# Mutating a minibinder against a bacterial DUF1090 domain-containing protein

The target is a bacterial DUF1090 domain-containing protein.

Target sequence: MSMLLLAGQAYGSEAVGCKARQQAVKEQLVFAKAHDNADQVAGLERALRNIETHCTDAGLFKEQQQRVAELKEQVNERLVELQNARVTGKPDKIAKKQAKLEEAQTKLLAAQRELDALSKLIKP

Starting binder sequence: QSESEKIEESQKRIKELIKLQKIISKLEKEIFKNIDSGSPEVNKMIEILFKLEDLEMEMIKQL

Folding the sequences together gives this model.
């Protein structure tokens, strides 16, 4: 079983944030060492040091805000497309654009839930 | 309700949505500017942001 599949396991609030990133890299490092992959070990050790010295949960929140903003732009684009389809009045086009809007909303909602989880980590 | 009236109502709702999005954007910028300070005021701003985003999502669902 790959470590990427194991990294997908939820640990509640520990599934996000700098601590979760460190733990995921440490788990990958254990696997890389067990398989004597020296290049992968060196890369993972560099990644771990970078996280330990540069990662902050406030910084992750700011990055996630940017991702949420990008997804909101995608939702707005789908809204414009839906409005244009309604002007033409073709039911199949309207239904297609509604489905695309719902798809974008689902992605946005998931990203907003991650933002909420990060917000709980940055409180004192 | 005519097709023209439905289109006009949808356009009005989109204009209201855009107004809300501008308020949210201003709040997001203030949070971004102040989040590193650890201020209790930032925590209140984040709480308000999530309430406004819930409203935004509900307005989109009505379109």
């Amino acid at each position: 079983m790959s470590m990427l599949l194991l990294a997908g396991q939820a640990y509640g609030s520990e599934a996000v944030g700098c601590k979760a990133r460190q733990q995921a890299v440490k788990e990958q490092l254990v696997f890389a060492k067990a398989h004597d992959n020296a290049d992968q070990v060196a890369g993972l050790e560099r990644a771990l040091r970078n996280i330990e010295t540069h990662c902050t949960d406030a910084g992750l929140f700011k990055e996630q805000q940017q991702r949420v903003a990008e997804l909101k732009e995608q939702v707005n684009e789908r809204l414009v497309e839906l409005q244009n389809a309604r002007v033409t009045g073709k039911p199949d086009k309207i239904a297609k654009k509604q489905a695309k809007l719902e798809e974008a909303q689902t992605k946005l909602l998931a990203a907003q839930r991650e933002l909420d989880a990060l917000s709980k980590l940055i409180k004192p | 309700q005519s097709e023209s009236e439905k289109i006009e109502e949808s356009q009005k709702r989109i204009k209201e949505l855009i107004k809300l999005q501008k308020i949210i954007s201003k709040l997001e910028k203030e949070i971004f500017k102040n989040i590193d300070s650890g201020s209790p005021e930032v925590n209140k701003m984040i709480e308000i942001l999530f309430k406004l985003e819930d409203l935004e999502m509900e307005m989109i669902k009505q379109l």

All structures and binding effects here are computed predictions, so experiments might show something different.

## F50→K

Predicted affinity decreases sharply with F50→K, in the binder's second helix. The phenylalanine lies against target L115, D116 and S119, whereas the lysine mutant cannot be placed reliably on the target. A lysine might seem a natural partner for D116, but the charge probably cannot make up for losing a broad nonpolar ring.

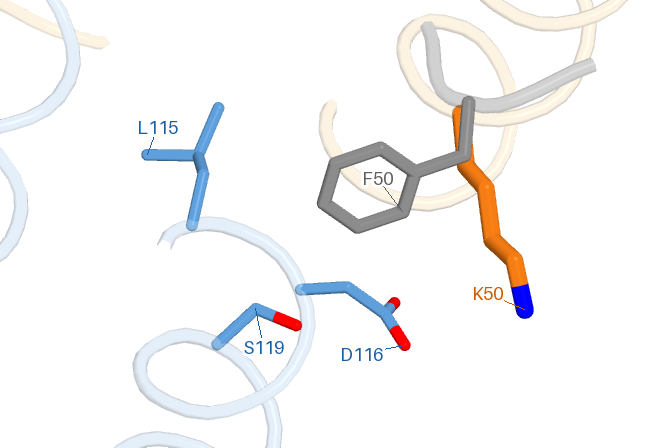
F50→K beside target L115, D116 and S119, with the old side chain in gray, the new one in orange and target residues in blue. Each close-up shows one of several predicted models, with close polar atoms joined by dashes; the description keeps to bonds found in a majority of the models.

## I60→L

The I60→L mutant, altered near the end of the second helix, has weaker predicted binding. Isoleucine touches target V75, L79, L101 and Q105. Leucine keeps V75 and L79 and makes a backbone hydrogen bond with Q105, but gives up L101. Binder S10 also gains a hydrogen bond to target R86, yet the new bonds apparently count for less than isoleucine's fit.

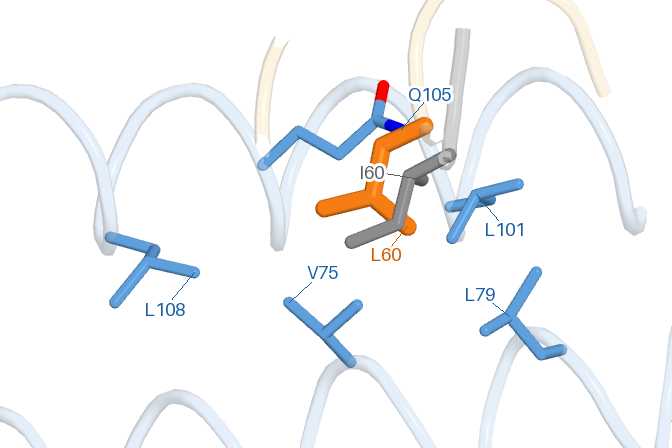
I60→L among target V75, L79, L101, Q105 and L108.

## I35→M

With I35→M, late in the first helix, predicted affinity decreases. Isoleucine nestles among target A58, F61, K62 and I122, and methionine retains all but K62. The binder also shifts, separating its I14 from target Q83 and its I46 from target F61, and breaking the salt bridge from its D36 to target K62. The longer side chain may seat the whole binder less well.

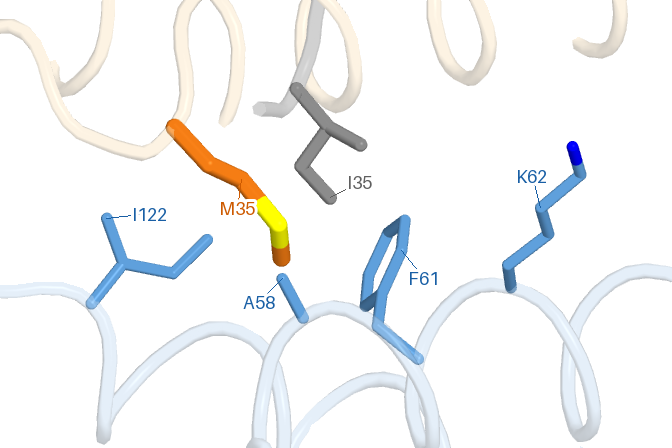
I35→M with target A58, F61, K62 and I122.

## F50→L

F50→L makes predicted binding weaker. Of the ring's partners on the target, leucine keeps D116 and loses L115 and S119. Elsewhere, binder M57 gains target L109, while binder E53 and I60 lose target Q112 and L79, respectively. Hydrophobicity alone seems insufficient at position 50, presumably because leucine covers less surface.

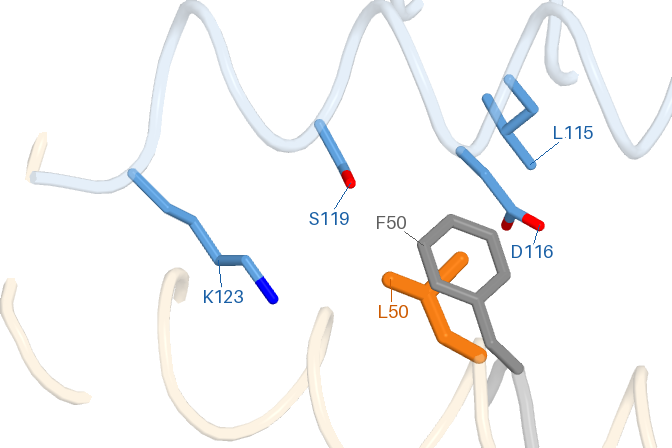
F50→L near target L115, D116, S119 and K123.

## I35→T

Predicted binding is much weaker for I35→T, and no dependable bound arrangement emerges. Threonine keeps isoleucine's branching but is smaller and carries a hydroxyl, likely a poor match for the nonpolar patch that target A58, F61 and I122 offer the original residue.

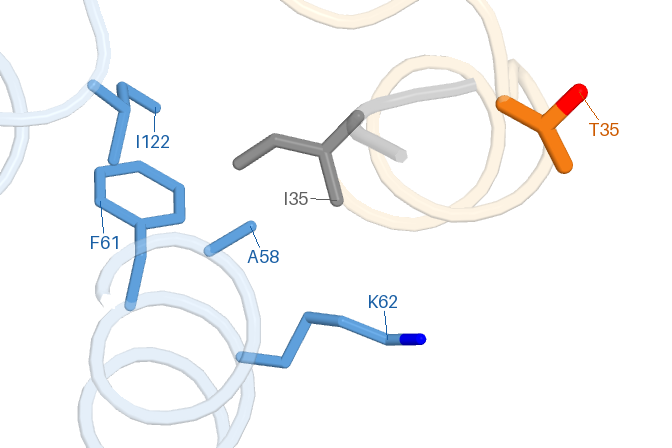
I35→T, with the mutant laid onto the parent's pose, beside target A58, F61, K62 and I122.

## I31→Q

The first-helix mutation I31→Q decreases predicted affinity. Isoleucine only grazes target F61 and Q65, yet with glutamine the binder's placement becomes uncertain. Such light contacts hardly explain the result, though I31 may help maintain a nonpolar environment around the F61 ring.

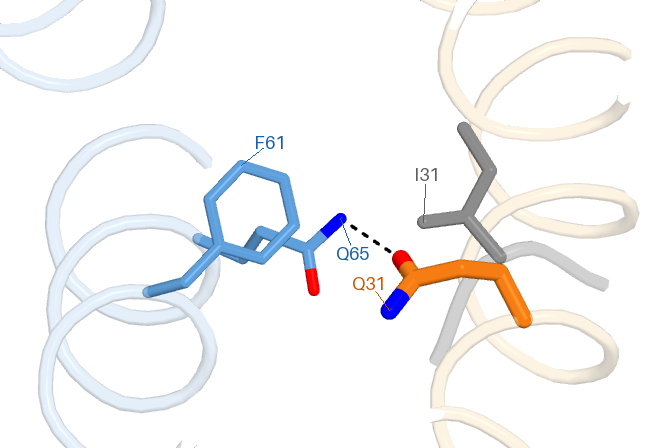
I31→Q next to target F61 and Q65.

## E28→P

E28→P brings a large decrease in predicted affinity. The glutamate forms a salt bridge from the first helix to target K72, and the mutant has no well-defined binding mode. Proline removes the charge and lacks the backbone NH that a helix uses for hydrogen bonding, so either could contribute.

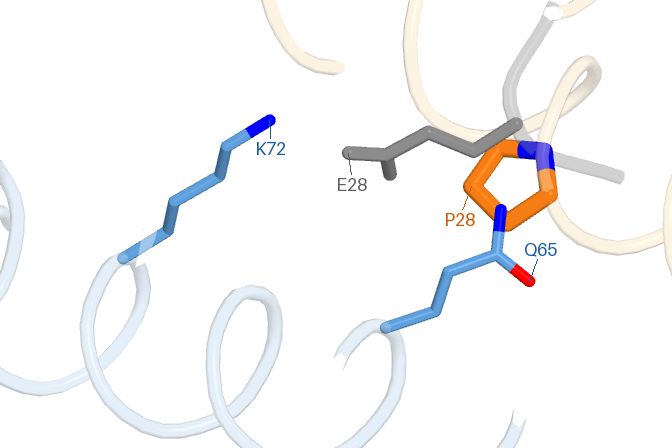
E28→P with target Q65 and K72.

## E53→Y

Predicted affinity increases with E53→Y, in the second helix. The glutamate rests against target K72 and Q112 and forms a salt bridge with K72; tyrosine keeps only Q112. Binder E28 and F32 now engage target Q65, through a backbone hydrogen bond and packing respectively, and binder S10 gains a hydrogen bond to target R86. Binder F50 loses target S119, and binder I60 loses target L79.

The salt bridge at position 53 thus appears dispensable. The benefit may come from laying a ring against the glutamine, or from the small adjustments elsewhere. This mutant becomes the parent sequence.

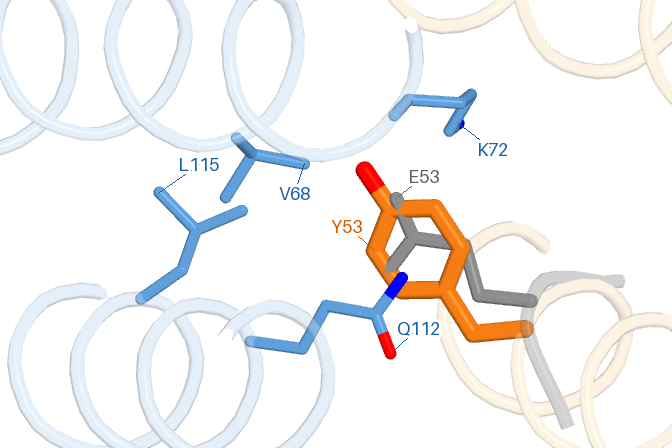
E53→Y among target V68, K72, Q112 and L115.

## Q21→Y

Q21→Y, midway along the first helix, gives weaker predicted binding. Glutamine's hydrogen bond to target N76 is traded for ring contacts with target K72, V75, N76 and L79. Further packing appears, including binder L17 against target L79, but binder S10 loses its hydrogen bond to target Q83, and binder M57 and L63 part from target L108 and L79. The specific polar pairings may be worth more than the added bulk.

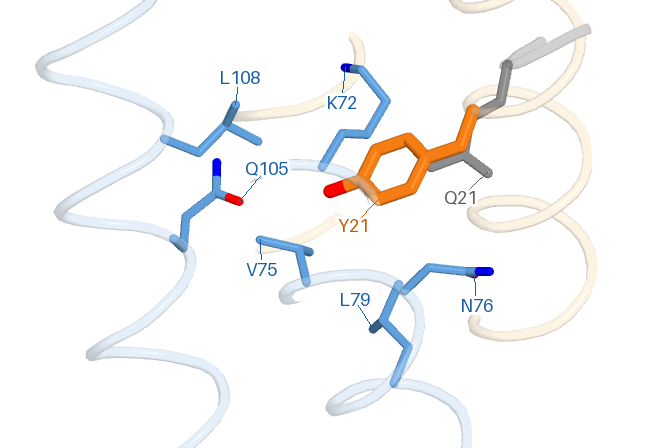
Q21→Y with target K72, V75, N76, L79, Q105 and L108.

## I7→Y

Predicted binding becomes much stronger with I7→Y, near the start of the first helix. Isoleucine merely brushes target Q83 and R86, whereas tyrosine settles against target V87. Binder F50 also picks up target Q112. The longer aromatic side chain plausibly anchors this end of the binder on a nonpolar surface that was out of reach. Y7 joins Y53 in the parent sequence.

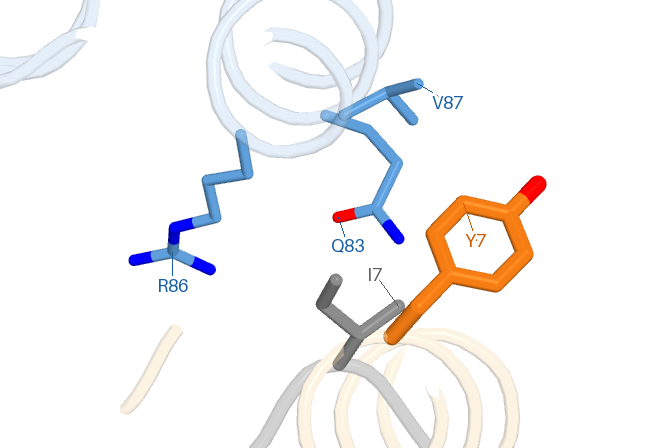
I7→Y beside target Q83, R86 and V87.

## E28→N

For E28→N, predicted affinity decreases steeply. In the parent sequence, glutamate makes a backbone hydrogen bond with target Q65 as well as the salt bridge to target K72; with asparagine, the modelled complex is unreliable. Since both asparagine and proline fare badly, the negative charge probably matters, although both also suit a helix less well than glutamate does.

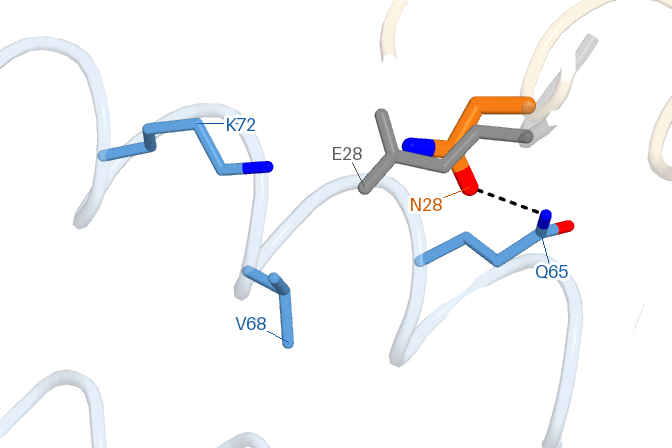
E28→N near target Q65, V68 and K72.

## Y53→W

Enlarging the ring with Y53→W leaves predicted binding weaker. Tyrosine lies against target Q112, but tryptophan meets target K72, V75 and N76, with the binder docked in a different way. The bulkier indole may not fit the arrangement that accommodates tyrosine.

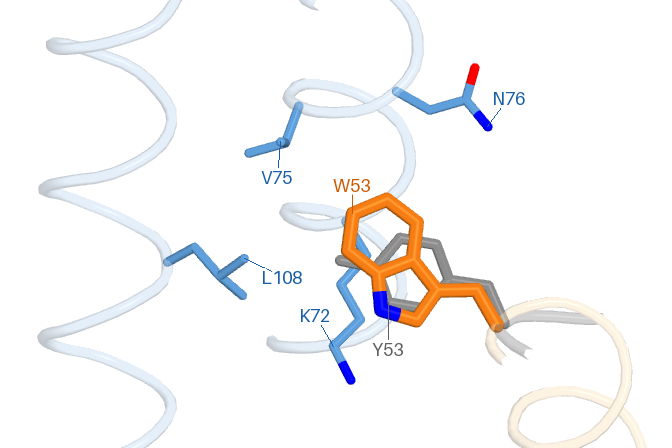
Y53→W, with the parent binder laid onto the new pose, beside target K72, V75, N76 and L108.

## F50→I

The F50→I mutant shows far weaker predicted binding. Phenylalanine now spans target Q112, L115 and D116, while isoleucine reaches only D116. Binder I46 and I60 also lose target S119 and L101, and a salt bridge between binder E47 and target K123 disappears. Together with the lysine and leucine mutants, this suggests that the site needs the ring's reach and flat face.

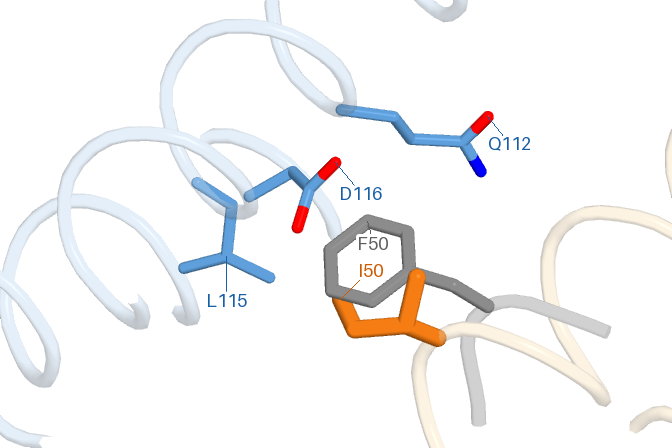
F50→I with target Q112, L115 and D116.

## M57→F

Predicted affinity is essentially unchanged by M57→F, in the second helix. Both residues lean on target Q105. Phenylalanine adds a backbone hydrogen bond with it, while binder E56 loses its salt bridge to target K72, so the effects may cancel. The parent sequence keeps methionine.

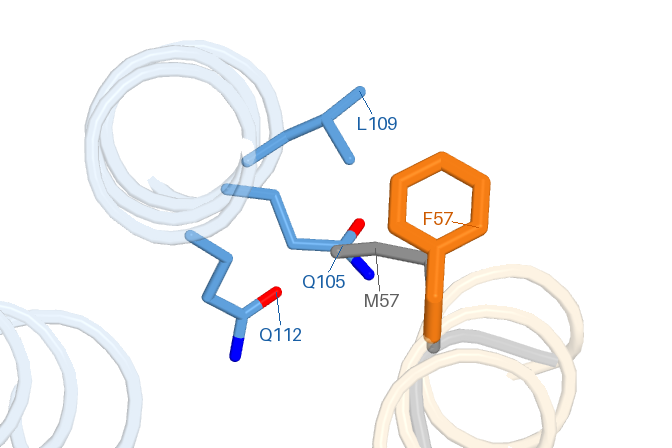
M57→F beside target Q105, L109 and Q112.

## I35→W

I35→W greatly decreases predicted affinity. Isoleucine's fit among target A58, F61, K62 and I122 gives way to a complex with no convincing geometry. Tryptophan is probably too large; considered alongside methionine and threonine, it points to a site that selects for shape as well as nonpolar character.

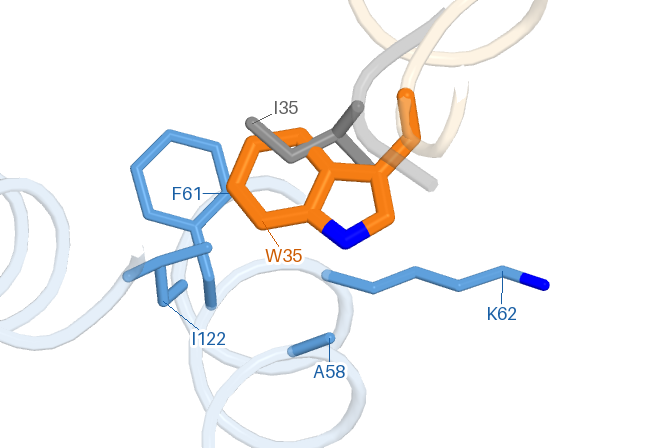
I35→W among target A58, F61, K62 and I122.

## N43→H

With N43→H, early in the second helix, predicted binding is stronger. Asparagine rests against target K123, whereas histidine forms a hydrogen bond to the backbone of target I122, in the loop that ends the chain. That bond may secure the loop well enough to outweigh the lost salt bridge between binder E47 and target K123. H43 is carried into the parent sequence.

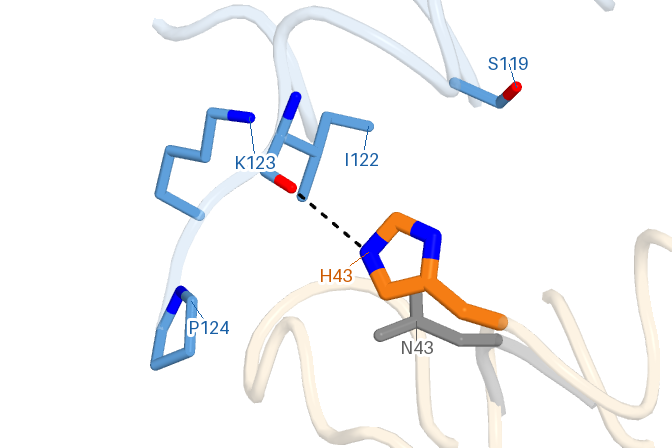
N43→H near target S119, I122, K123 and P124.

## S10→A

S10→A, in the first helix, leaves predicted binding about the same. Serine's hydrogen bond to target Q83 is lost, and alanine makes only glancing contact there. Perhaps that bond gains little over bonding to water, or alanine's preference for helices compensates. The parent sequence retains serine.

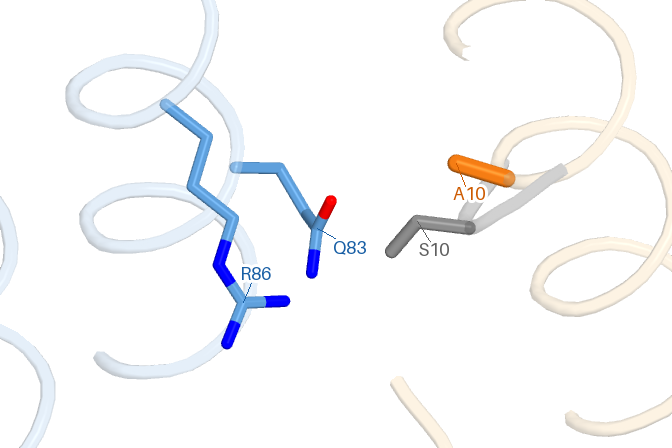
S10→A with target Q83 and R86.

## I24→K

Predicted affinity decreases with I24→K, also in the first helix. Isoleucine sits at the fringe of target K72, so lysine brings a positive charge close to another. Repulsion is the likely cause, and a regained contact between binder I35 and target A58 does not offset the loss.

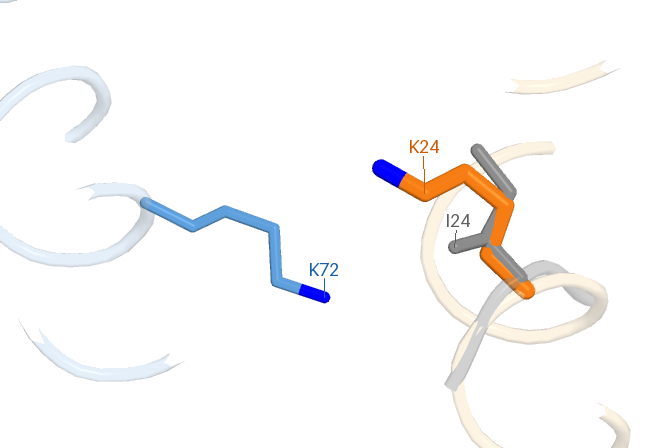
I24→K next to target K72.

## I7→Y + N43→H + E53→Y

The best design carries I7→Y + N43→H + E53→Y. Its predicted binding is much stronger than that of the starting binder, and its interface is modelled with confidence.

Final binder sequence: QSESEKYEESQKRIKELIKLQKIISKLEKEIFKNIDSGSPEVHKMIEILFKLYDLEMEMIKQL

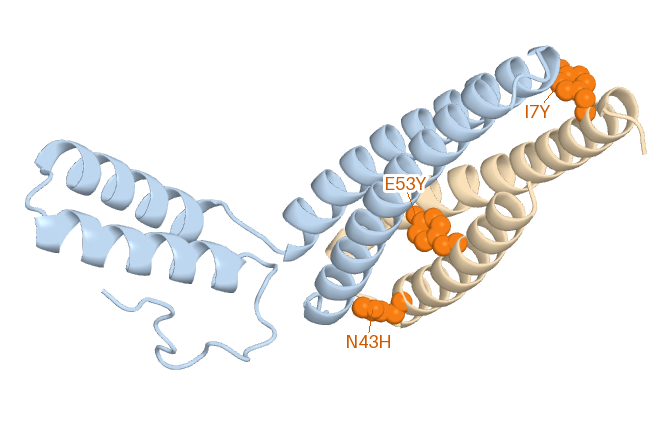
The whole final complex, with the target in pale blue, the binder in pale orange and the side chains of I7→Y + N43→H + E53→Y as orange spheres.

## What this target wants from a binder

The predictions favor a pair of helices with closely fitted nonpolar side chains: phenylalanine at binder position 50 across target Q112, L115 and D116, isoleucine at 35 against target F61, K62 and I122, and isoleucine at 60 against target L101 and Q105. Isoleucine is also preferred to glutamine at 31, beside target F61. Tyrosine is favored at 53, against target Q112, and especially at 7, where it reaches target V87.

Among polar residues, the predictions favor glutamate at binder position 28 for target K72, glutamine at 21 for target N76, and histidine at 43 for the backbone of target I122. Binder positions 10 and 57 look more forgiving, accepting alanine and phenylalanine respectively.

For predicted affinity, the changes to avoid in the binder are removing the ring at 50, altering size or polarity at 35, putting proline or asparagine at 28, adding bulk with tyrosine at 21 or tryptophan at 53, and placing a positive charge at 24, beside target K72. Even leucine for isoleucine at 60 carries a predicted cost, so side-chain shape deserves as much attention as chemical class.